The target is an HD domain-containing protein from Methanomicrobiaceae.

Target sequence: MREQDCIDLLRRAGCSEGVIAHCRAVRDLALTYATDPLVDRDLVEAGALLHDIGRGVTHDIHHAEVGAEMCRSFGLDEAIVAIVERHIGAGLTADECSLLNLTPRDCMPRRLEEKIVAHADNLVKGTRVITMEGRMLHAVALPRRQRKRICRLGQEMELFR

Starting minibinder: MTFKEVKRVGDEHLEPLNKLADEIAKKDPKAADEIHLDGYGAYYMNLYSYYRFSKDEEFRKGLKEAIEKLKEFADEEKKKELEELYKEL

Folding the sequences together gives this model.
């Protein structure tokens, strides 16, 4: 998919220009981690641009689940759907999804492209790239299991940059 | 990945986290401990991902060192968990 096609879908989904700008910033950062020759850079770009498409409907934690369903309804590749579905923090287990009133499905990133997008999203606040230590300071209020995954994902991704 | 490469990235990742934790330790010692644990926990898990397949002695030693650092910041319940992990190495 070309960038313009992704932007058009975001607008069709009801995403604000602020959400679109955020998705572009996440895409720019995500591509800096897409250095391994086996990584599908086009998938990383499309997945990053589309990761917040569900914010056209809702701004709460359901935006990942809603966004994944929107991508399916648009007939997008399941690889893009997986990136969108699995981008919250460093992923959510089925039990964590259940506790958050989401579908009790395993939403842990598995492919390197999925991990890249989730990590890049953790380091973009609005359109600004923040530091890992700044992210972890903001994460202090999260359950320990979630903080540990966010921090580990960050260290893991530094091996690819 | 060699142990040298994994350790280099780990040290670079840990340095700013440890610096932040040290800066806030007087005002918020619980948050400082959690940040230290997050950093060394990430380092432990990353080392383990390479150790479990290679069984390389350098990774084993690195894991033991990471556990000792984690114990510096852990509460008593977590320390017991860490001691069990140490024994299994």
């Amino acid at each position: 998919m070309r960038e313009q096609d992704c932007i058009d879908l975001l607008r069709r989904a009801g995403c604000s220009e602020g959400v679109i700008a955020h998705c572009r910033a996440v895409r720019d950062l995500a591509l800096t981690y897409a250095t391994d020759p086996l990584v599908d850079r086009d998938l990383v770009e499309a997945g990053a641009l589309l990761h917040d498409i569900g914010r056209g409907v809702t701004h709460d934690i359901h935006h990942a689940e809603v966004g994944a369903e929107m991508c399916r309804s648009f007939g997008l590749d399941e690889a893009i759907v997986a990136i969108v579905e699995r981008h919250i923090g460093a992923g959510l287990t089925a039990d964590e999804c259940s506790l958050l009133n989401l579908t009790p499905r395993d939403c842990m990133p598995r492919r390197l492209e999925e991990k890249i997008v989730a990590h890049a999203d953790n380091l973009v606040k609005g359109t600004r790239v923040i530091t890992m230590e700044g992210r972890m300071l903001h994460a202090v209020a999260l359950p320990r299991r979630q903080r540990k995954r966010i921090c580990r994902l960050g260290q893991e991704m530094e091996l690819f940059r | 990945m060699t142990f040298k490469e994994v350790k280099r990235v780990g040290d670079e990742h840990l340095e700013p986290l440890n610096k932040l934790a040290d800066e806030i330790a007087k005002k918020d010692p619980k948050a400082a401990d959690e940040i230290h644990l997050d950093g060394y926990g990430a380092y432990y898990m990353n080392l383990y991902s390479y150790y479990r397949f290679s069984k390389d002695e350098e990774f084993r030693k690195g894991l033991k060192e990471a556990i000792e650092k984690l114990k510096e910041f852990a509460d008593e319940e977590k320390k017991k968990e860490l001691e069990e992990l140490y024994k299994e190495l």

Every structure and outcome here is a computed prediction, not a laboratory measurement.

## Step 1: Y43H

Against the starting design, which is the first parent, Y43H likely ties on binding. On the binder's helix 2, Tyr43 rests against target Gln155. Histidine keeps that contact and adds a hydrogen bond to it, with no evident benefit, so the parent stays.

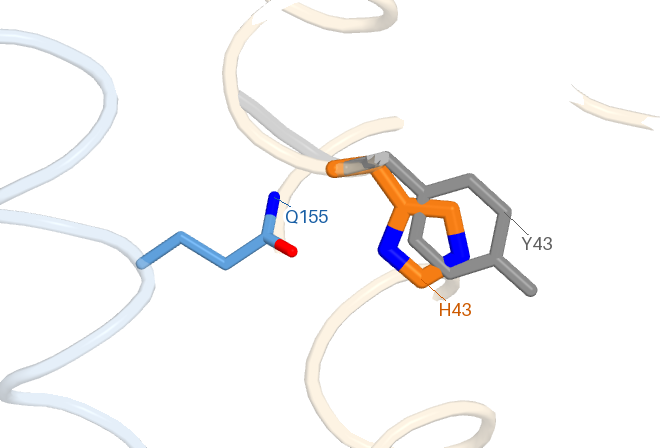
Y43H beside target Gln155, with the old side chain in gray, the new one in orange and the target in blue. Dashes in these pictures mark polar contacts in a single prediction; the text counts only contacts that most of the models share.

## Step 2: N46W

Under N46W, predicted binding is worse. Binder Asn46, on helix 2, only grazes target Gln155 and Leu159. With tryptophan there, the binder docks differently and the ring meets target Ile61 and Asn101, which suggests it suits the original site poorly. The change is dropped.

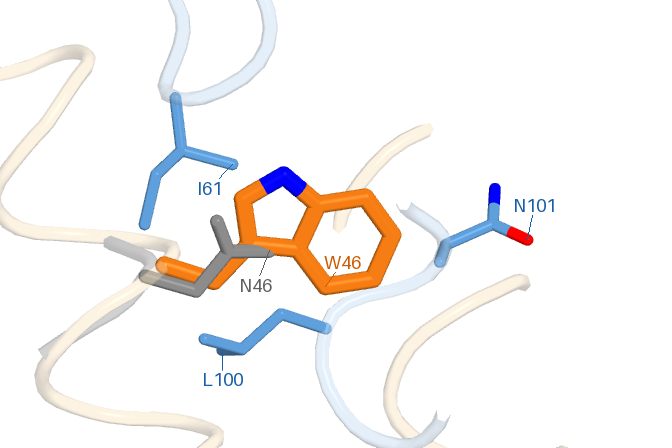
N46W with target Ile61, Leu100 and Asn101, the old binder overlaid on the new pose.

## Step 3: L17M

Modelled binding after L17M moves neither up nor down to any clear degree. Leu17, on binder helix 1, lies against target Glu133 and Met136. Methionine, also nonpolar, keeps both and reaches target Cys151, but binder His13 loses its hydrogen bond to the backbone of target Gln155. Gain and loss may cancel, and leucine stays.

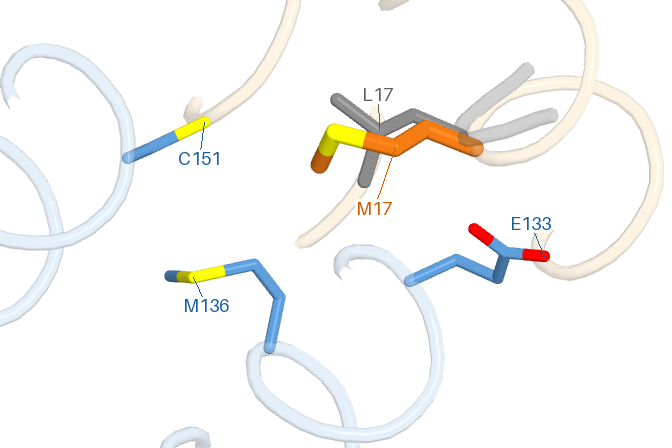
L17M with target Glu133, Met136 and Cys151.

## Step 4: A42S

With A42S, the predicted interaction is reinforced. Ala42, on binder helix 2, nestles among target Cys151, Arg152 and Gln155. Serine keeps these neighbours and hydrogen-bonds to the Arg152 backbone. Adding a bond with so little bulk probably outweighs the losses at target Gln155, whose backbone bond to binder His13 and packing with binder Tyr43 both go. This variant becomes the parent.

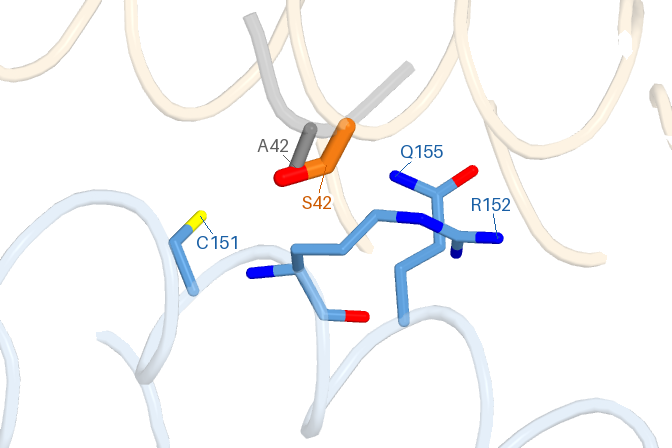
A42S with target Cys151, Arg152 and Gln155.

## Step 5: V9I+L17Y+N46F

Set against the parent, V9I+L17Y+N46F is judged far worse in predicted binding. On the parent's helix 1, Val9 touches target Glu158 and Leu159, and Leu17 touches target Glu133 and Met136. Its Asn46 now hydrogen-bonds to target Arg152 and Gln155, as a phenylalanine side chain cannot. The variant cannot be placed reliably, so no single change can be blamed. None is kept.

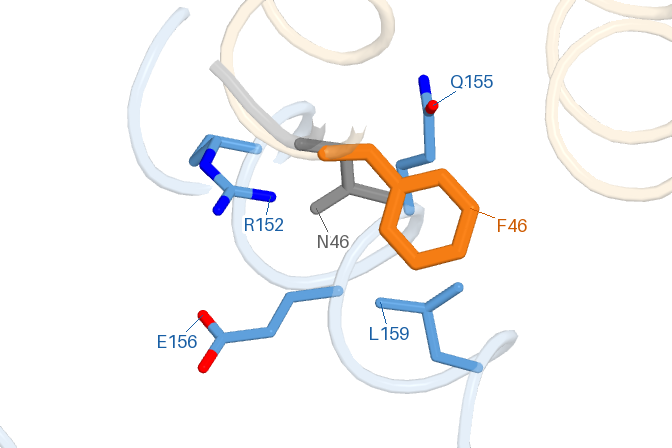
N46F with target Arg152, Gln155, Glu156 and Leu159, the variant overlaid on the parent's pose.

## Step 6: V9K+L20R+D38W

V9K+L20R+D38W likely loses to the parent on binding. Asp38, on binder helix 2, gives up a salt bridge to target Arg147, and the binder settles elsewhere, with Trp38 against target Leu100, Pro143 and Gln146. On helix 1, binder position 20 leaves target Glu133 to bond to the backbone of target Ser98 and Leu99, while Lys9 has no lasting partner. Both the lost charge pair and the newly charged packing positions may contribute. The parent stays.

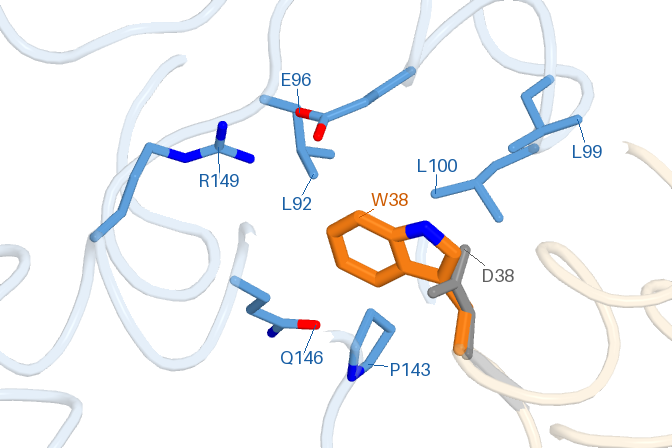
D38W with target residues including Leu100, Pro143 and Gln146, the old binder overlaid on the new pose.

## Step 7: Y43I+M45N+N46I

Under Y43I+M45N+N46I, binding is expected to be far worse. All three sit on binder helix 2, where Tyr43 brushes target Gln155, Met45 leans on target Arg152, and Asn46 hydrogen-bonds to both. Shortening the methionine and removing the amide at 46 could loosen this patch, but the variant has no dependable placement to confirm it. The changes are discarded.

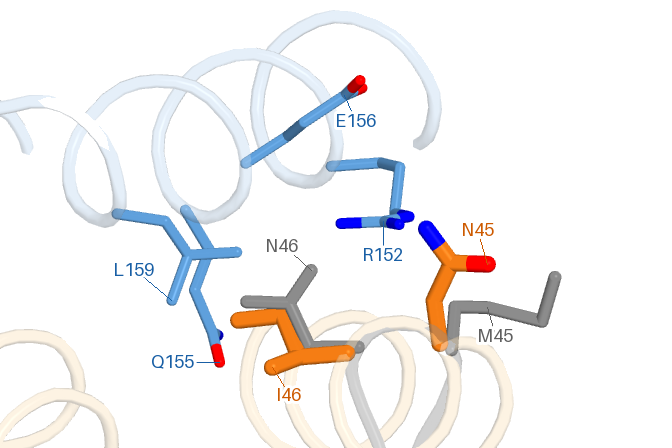
N46I and M45N with target Arg152, Gln155, Glu156 and Leu159, the variant overlaid on the parent's pose.

## Step 8: D38Q+Y43L+N46T

Relative to the parent, modelled binding after D38Q+Y43L+N46T moves downward. The binder shifts: its Gln38 skims target Leu100, Pro143 and Gln146, its Thr46 meets target Asp60, and its Leu43 has no consistent contact. Glutamine lacks the charge that pairs with target Arg147, so polarity alone may not suffice, though that change is not isolated. The parent is retained.

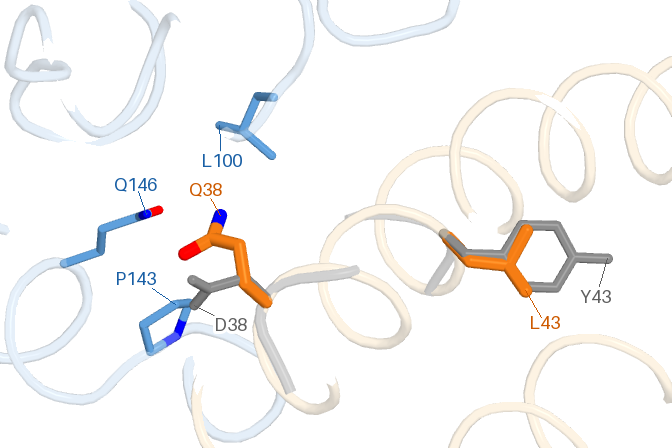
D38Q and Y43L with target Leu100, Pro143 and Gln146, the old binder overlaid on the new pose.

## Step 9: G10Y+L20I+N46R

G10Y+L20I+N46R severely undermines the predicted interaction. On the parent's helix 1, Gly10 lies near target Gln155 and Leu20 against target Glu133. The variant docks another way, with neither replacement engaged, and binder position 46 trades its bonds to target Arg152 and Gln155 for one to the backbone of target Leu100. Crowding around Gln155 is a possible cause. Nothing carries forward.

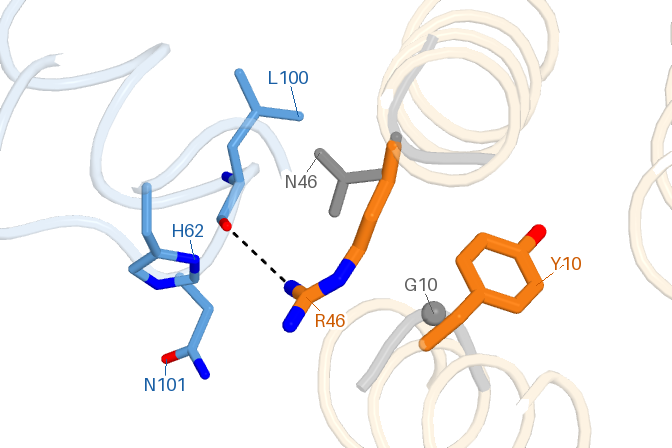
N46R and G10Y with target His62, Leu100 and Asn101, the old binder overlaid on the new pose.

## Step 10: D38F+Y43S+M45H

Compared with the parent, D38F+Y43S+M45H comes out far worse in computed binding. The changes remove the binder acid that pairs with target Arg147, the tyrosine near target Gln155 and the methionine along target Arg152. No trustworthy arrangement emerges, so the missing salt bridge is only one suspect. The parent stays.

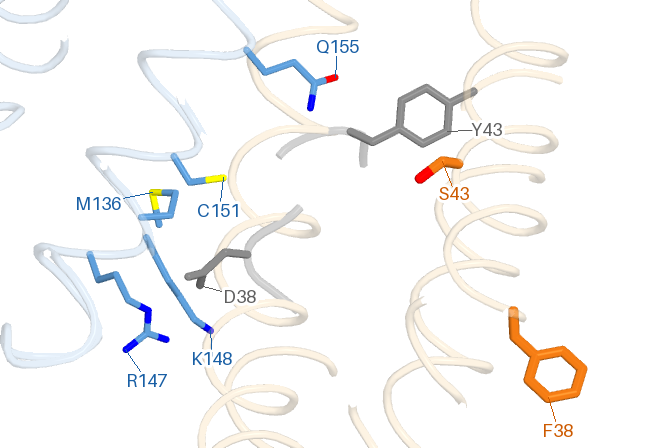
D38F and Y43S with target Met136, Arg147, Lys148, Cys151 and Gln155, the variant overlaid on the parent's pose.

## Step 11: E34Y+M45D+Y50W

Against the parent, E34Y+M45D+Y50W likely loses heavily on binding. On binder helix 2, Glu34 forms salt bridges with target Arg144 and Arg147, which neutral tyrosine cannot replace. The other changes shorten the side chain beside target Arg152 and enlarge a ring at the fringe of target Leu159. The variant's position is too uncertain to separate these effects, and it is dropped.

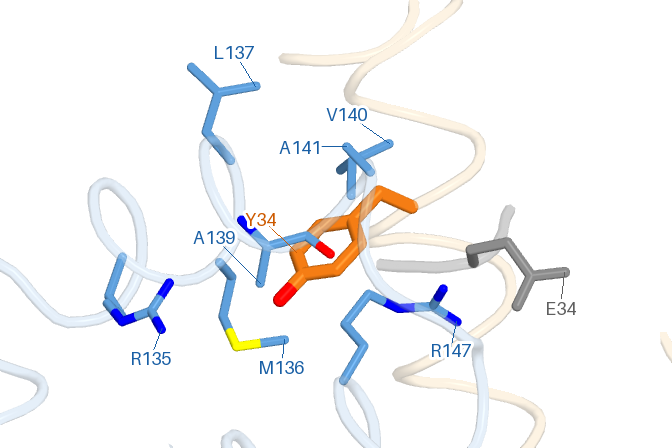
E34Y with target residues including Met136, Val140 and Arg147, the variant overlaid on the parent's pose.

## Step 12: E5K

Under E5K, predicted binding is better. Glu5, on binder helix 1, has no stable partner, whereas lysine hydrogen-bonds to the backbone of target Leu159. Its positive charge may also suit this acidic stretch of the target. Elsewhere, binder Leu20 gains contact with target Leu137, binder Ile35 meets target Met136, and binder Asn46 bonds to the backbone of target Gln155. E5K joins A42S in the parent.

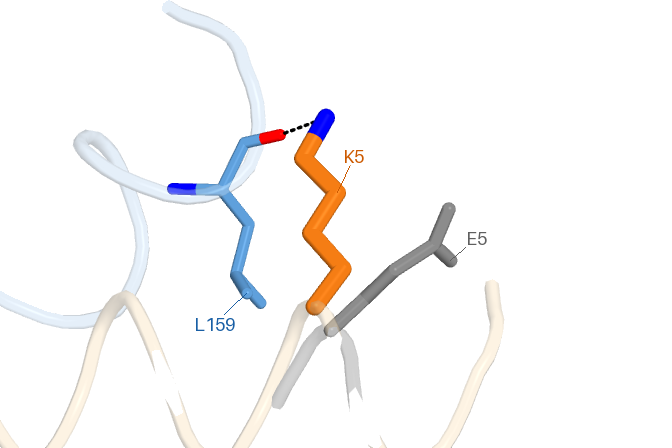
E5K beside target Leu159.

## Step 13: S42Q

Modelled binding after S42Q moves sharply downward. Binder Ser42 fits among target Cys151, Arg152 and Gln155 and bonds to the Arg152 backbone, but glutamine ends up against target Leu100 in a different docking. Since alanine and serine both fit, the original site probably lacks room for a longer side chain. Serine stays.

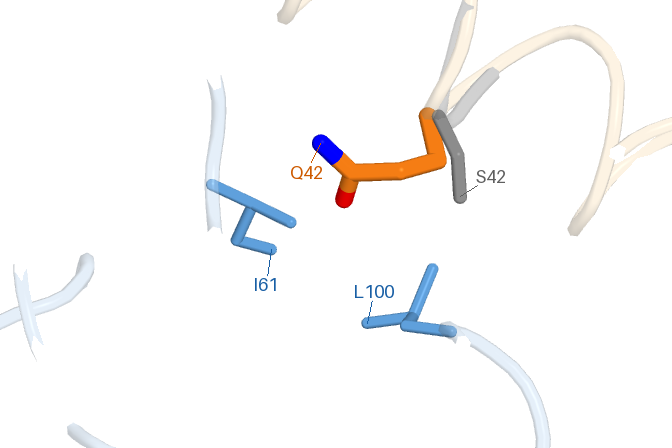
S42Q with target Ile61 and Leu100, the old binder overlaid on the new pose.

## Step 14: M1I+V9Y+P16Y

With M1I+V9Y+P16Y, the predicted interaction is greatly weakened. In the parent, Met1 in the opening loop and Val9 on helix 1 both touch target Leu159, while Pro16, further along that helix, meets target Glu133. The binder relocates, leaving its Ile1 on target Asp60, its Tyr9 just reaching target Asn101 and its Tyr16 unengaged. The rings may be too large for the original fit, though neither is tested alone. All three changes are dropped.

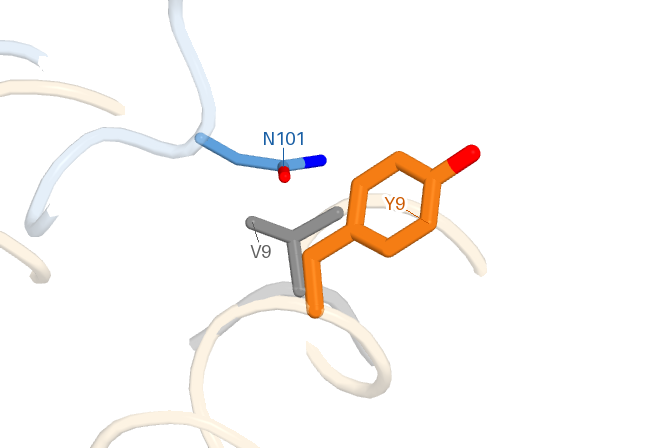
V9Y with target Asn101, the old binder overlaid on the new pose.

## Step 15: H13F+A31L+H36R

Weighed against the parent, H13F+A31L+H36R is judged better in predicted binding. On binder helix 1, His13 touches target Met132 and hydrogen-bonds to target Gln155. Phenylalanine gives up the bond but touches both, and extends over target Cys151 and Gly154. On binder helix 2, Leu31 reaches target Val140, which the parent's Ala31 does not reliably touch, while position 36 is unengaged before and after.

Binder Gly39 also gains a backbone hydrogen bond to target Gln155, while binder Leu17, Glu34 and Ile35 lose packing against target Glu133, Arg147 and Met136, respectively. The new nonpolar contacts plausibly explain the gain, but no one change can be credited. All three carry forward.

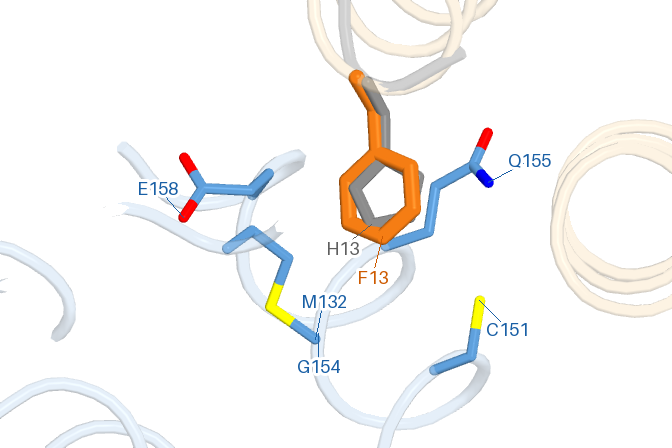
H13F with target Met132, Cys151, Gly154, Gln155 and Glu158.

## Step 16: D38K

Against the parent, D38K likely loses on binding by a wide margin. Binder Asp38 now forms salt bridges with target Arg144 and Arg147 and lies against target Lys148 and Cys151. Lysine instead meets target Leu99 and Pro143 as the binder docks elsewhere. Repulsion from the basic cluster, on top of the lost salt bridges, is the probable reason. Aspartate stays.

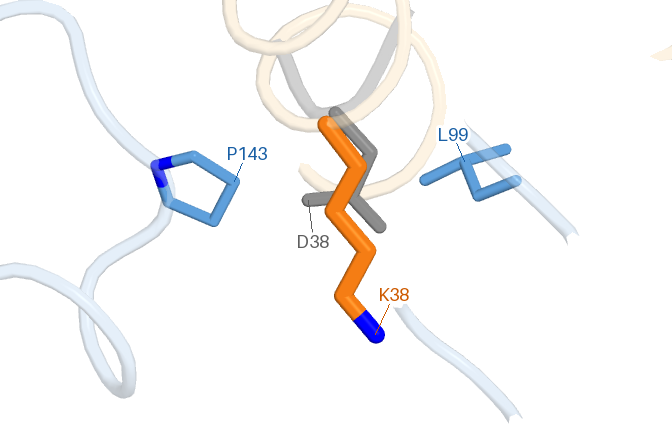
D38K with target Leu99 and Pro143, the old binder overlaid on the new pose.

## The resulting design

The best design carries E5K+H13F+A31L+H36R+A42S. It is predicted to bind far better than the start, through a confidently modelled interface.

Final sequence: MTFKKVKRVGDEFLEPLNKLADEIAKKDPKLADEIRLDGYGSYYMNLYSYYRFSKDEEFRKGLKEAIEKLKEFADEEKKKELEELYKEL

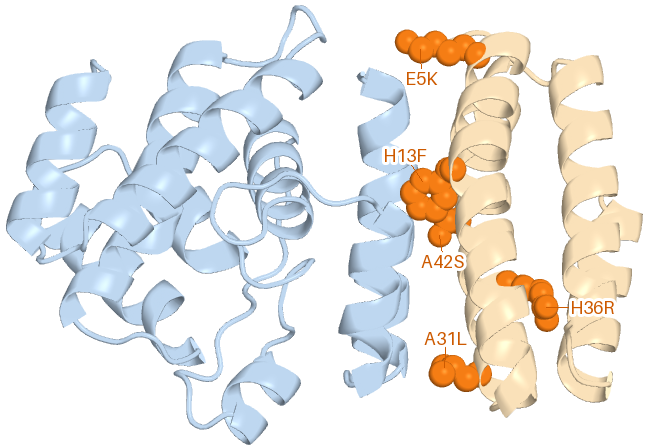
The final complex, with the target in pale blue, the binder in pale orange and side chains that differ from the start as orange spheres.

## What this target wants

The predictions favor two binder helices laid along the target's helical surface from Met132 to Leu159. Target Arg144 and Arg147 call for acids at binder positions 34 and 38. Every variant lacking Asp38 fares worse, although only the charge reversal is tested alone, and the case for Glu34 rests on its contacts and one combined step.

Around target Cys151, Arg152 and Gln155, the predictions favor a small side chain at binder position 42, with serine the best tried, and asparagine at 46, where every replacement belongs to a losing variant. Lysine at binder position 5 is preferred to glutamate and reaches the backbone of target Leu159.

Nonpolar binder residues supply much of the rest: Met1 and Val9 at target Leu159, Leu17 and Leu20 at target Met136, Phe13 at target Met132 and Cys151, and Leu31 at target Val140. Phe13 and Leu31 are supported only as a set with Arg36.

The predictions argue against a positive charge at binder position 38, a long side chain at 42 and tryptophan at 46. They also disfavor replacing several established contacts at once, which here displaces the binder or leaves it without a reliable placement.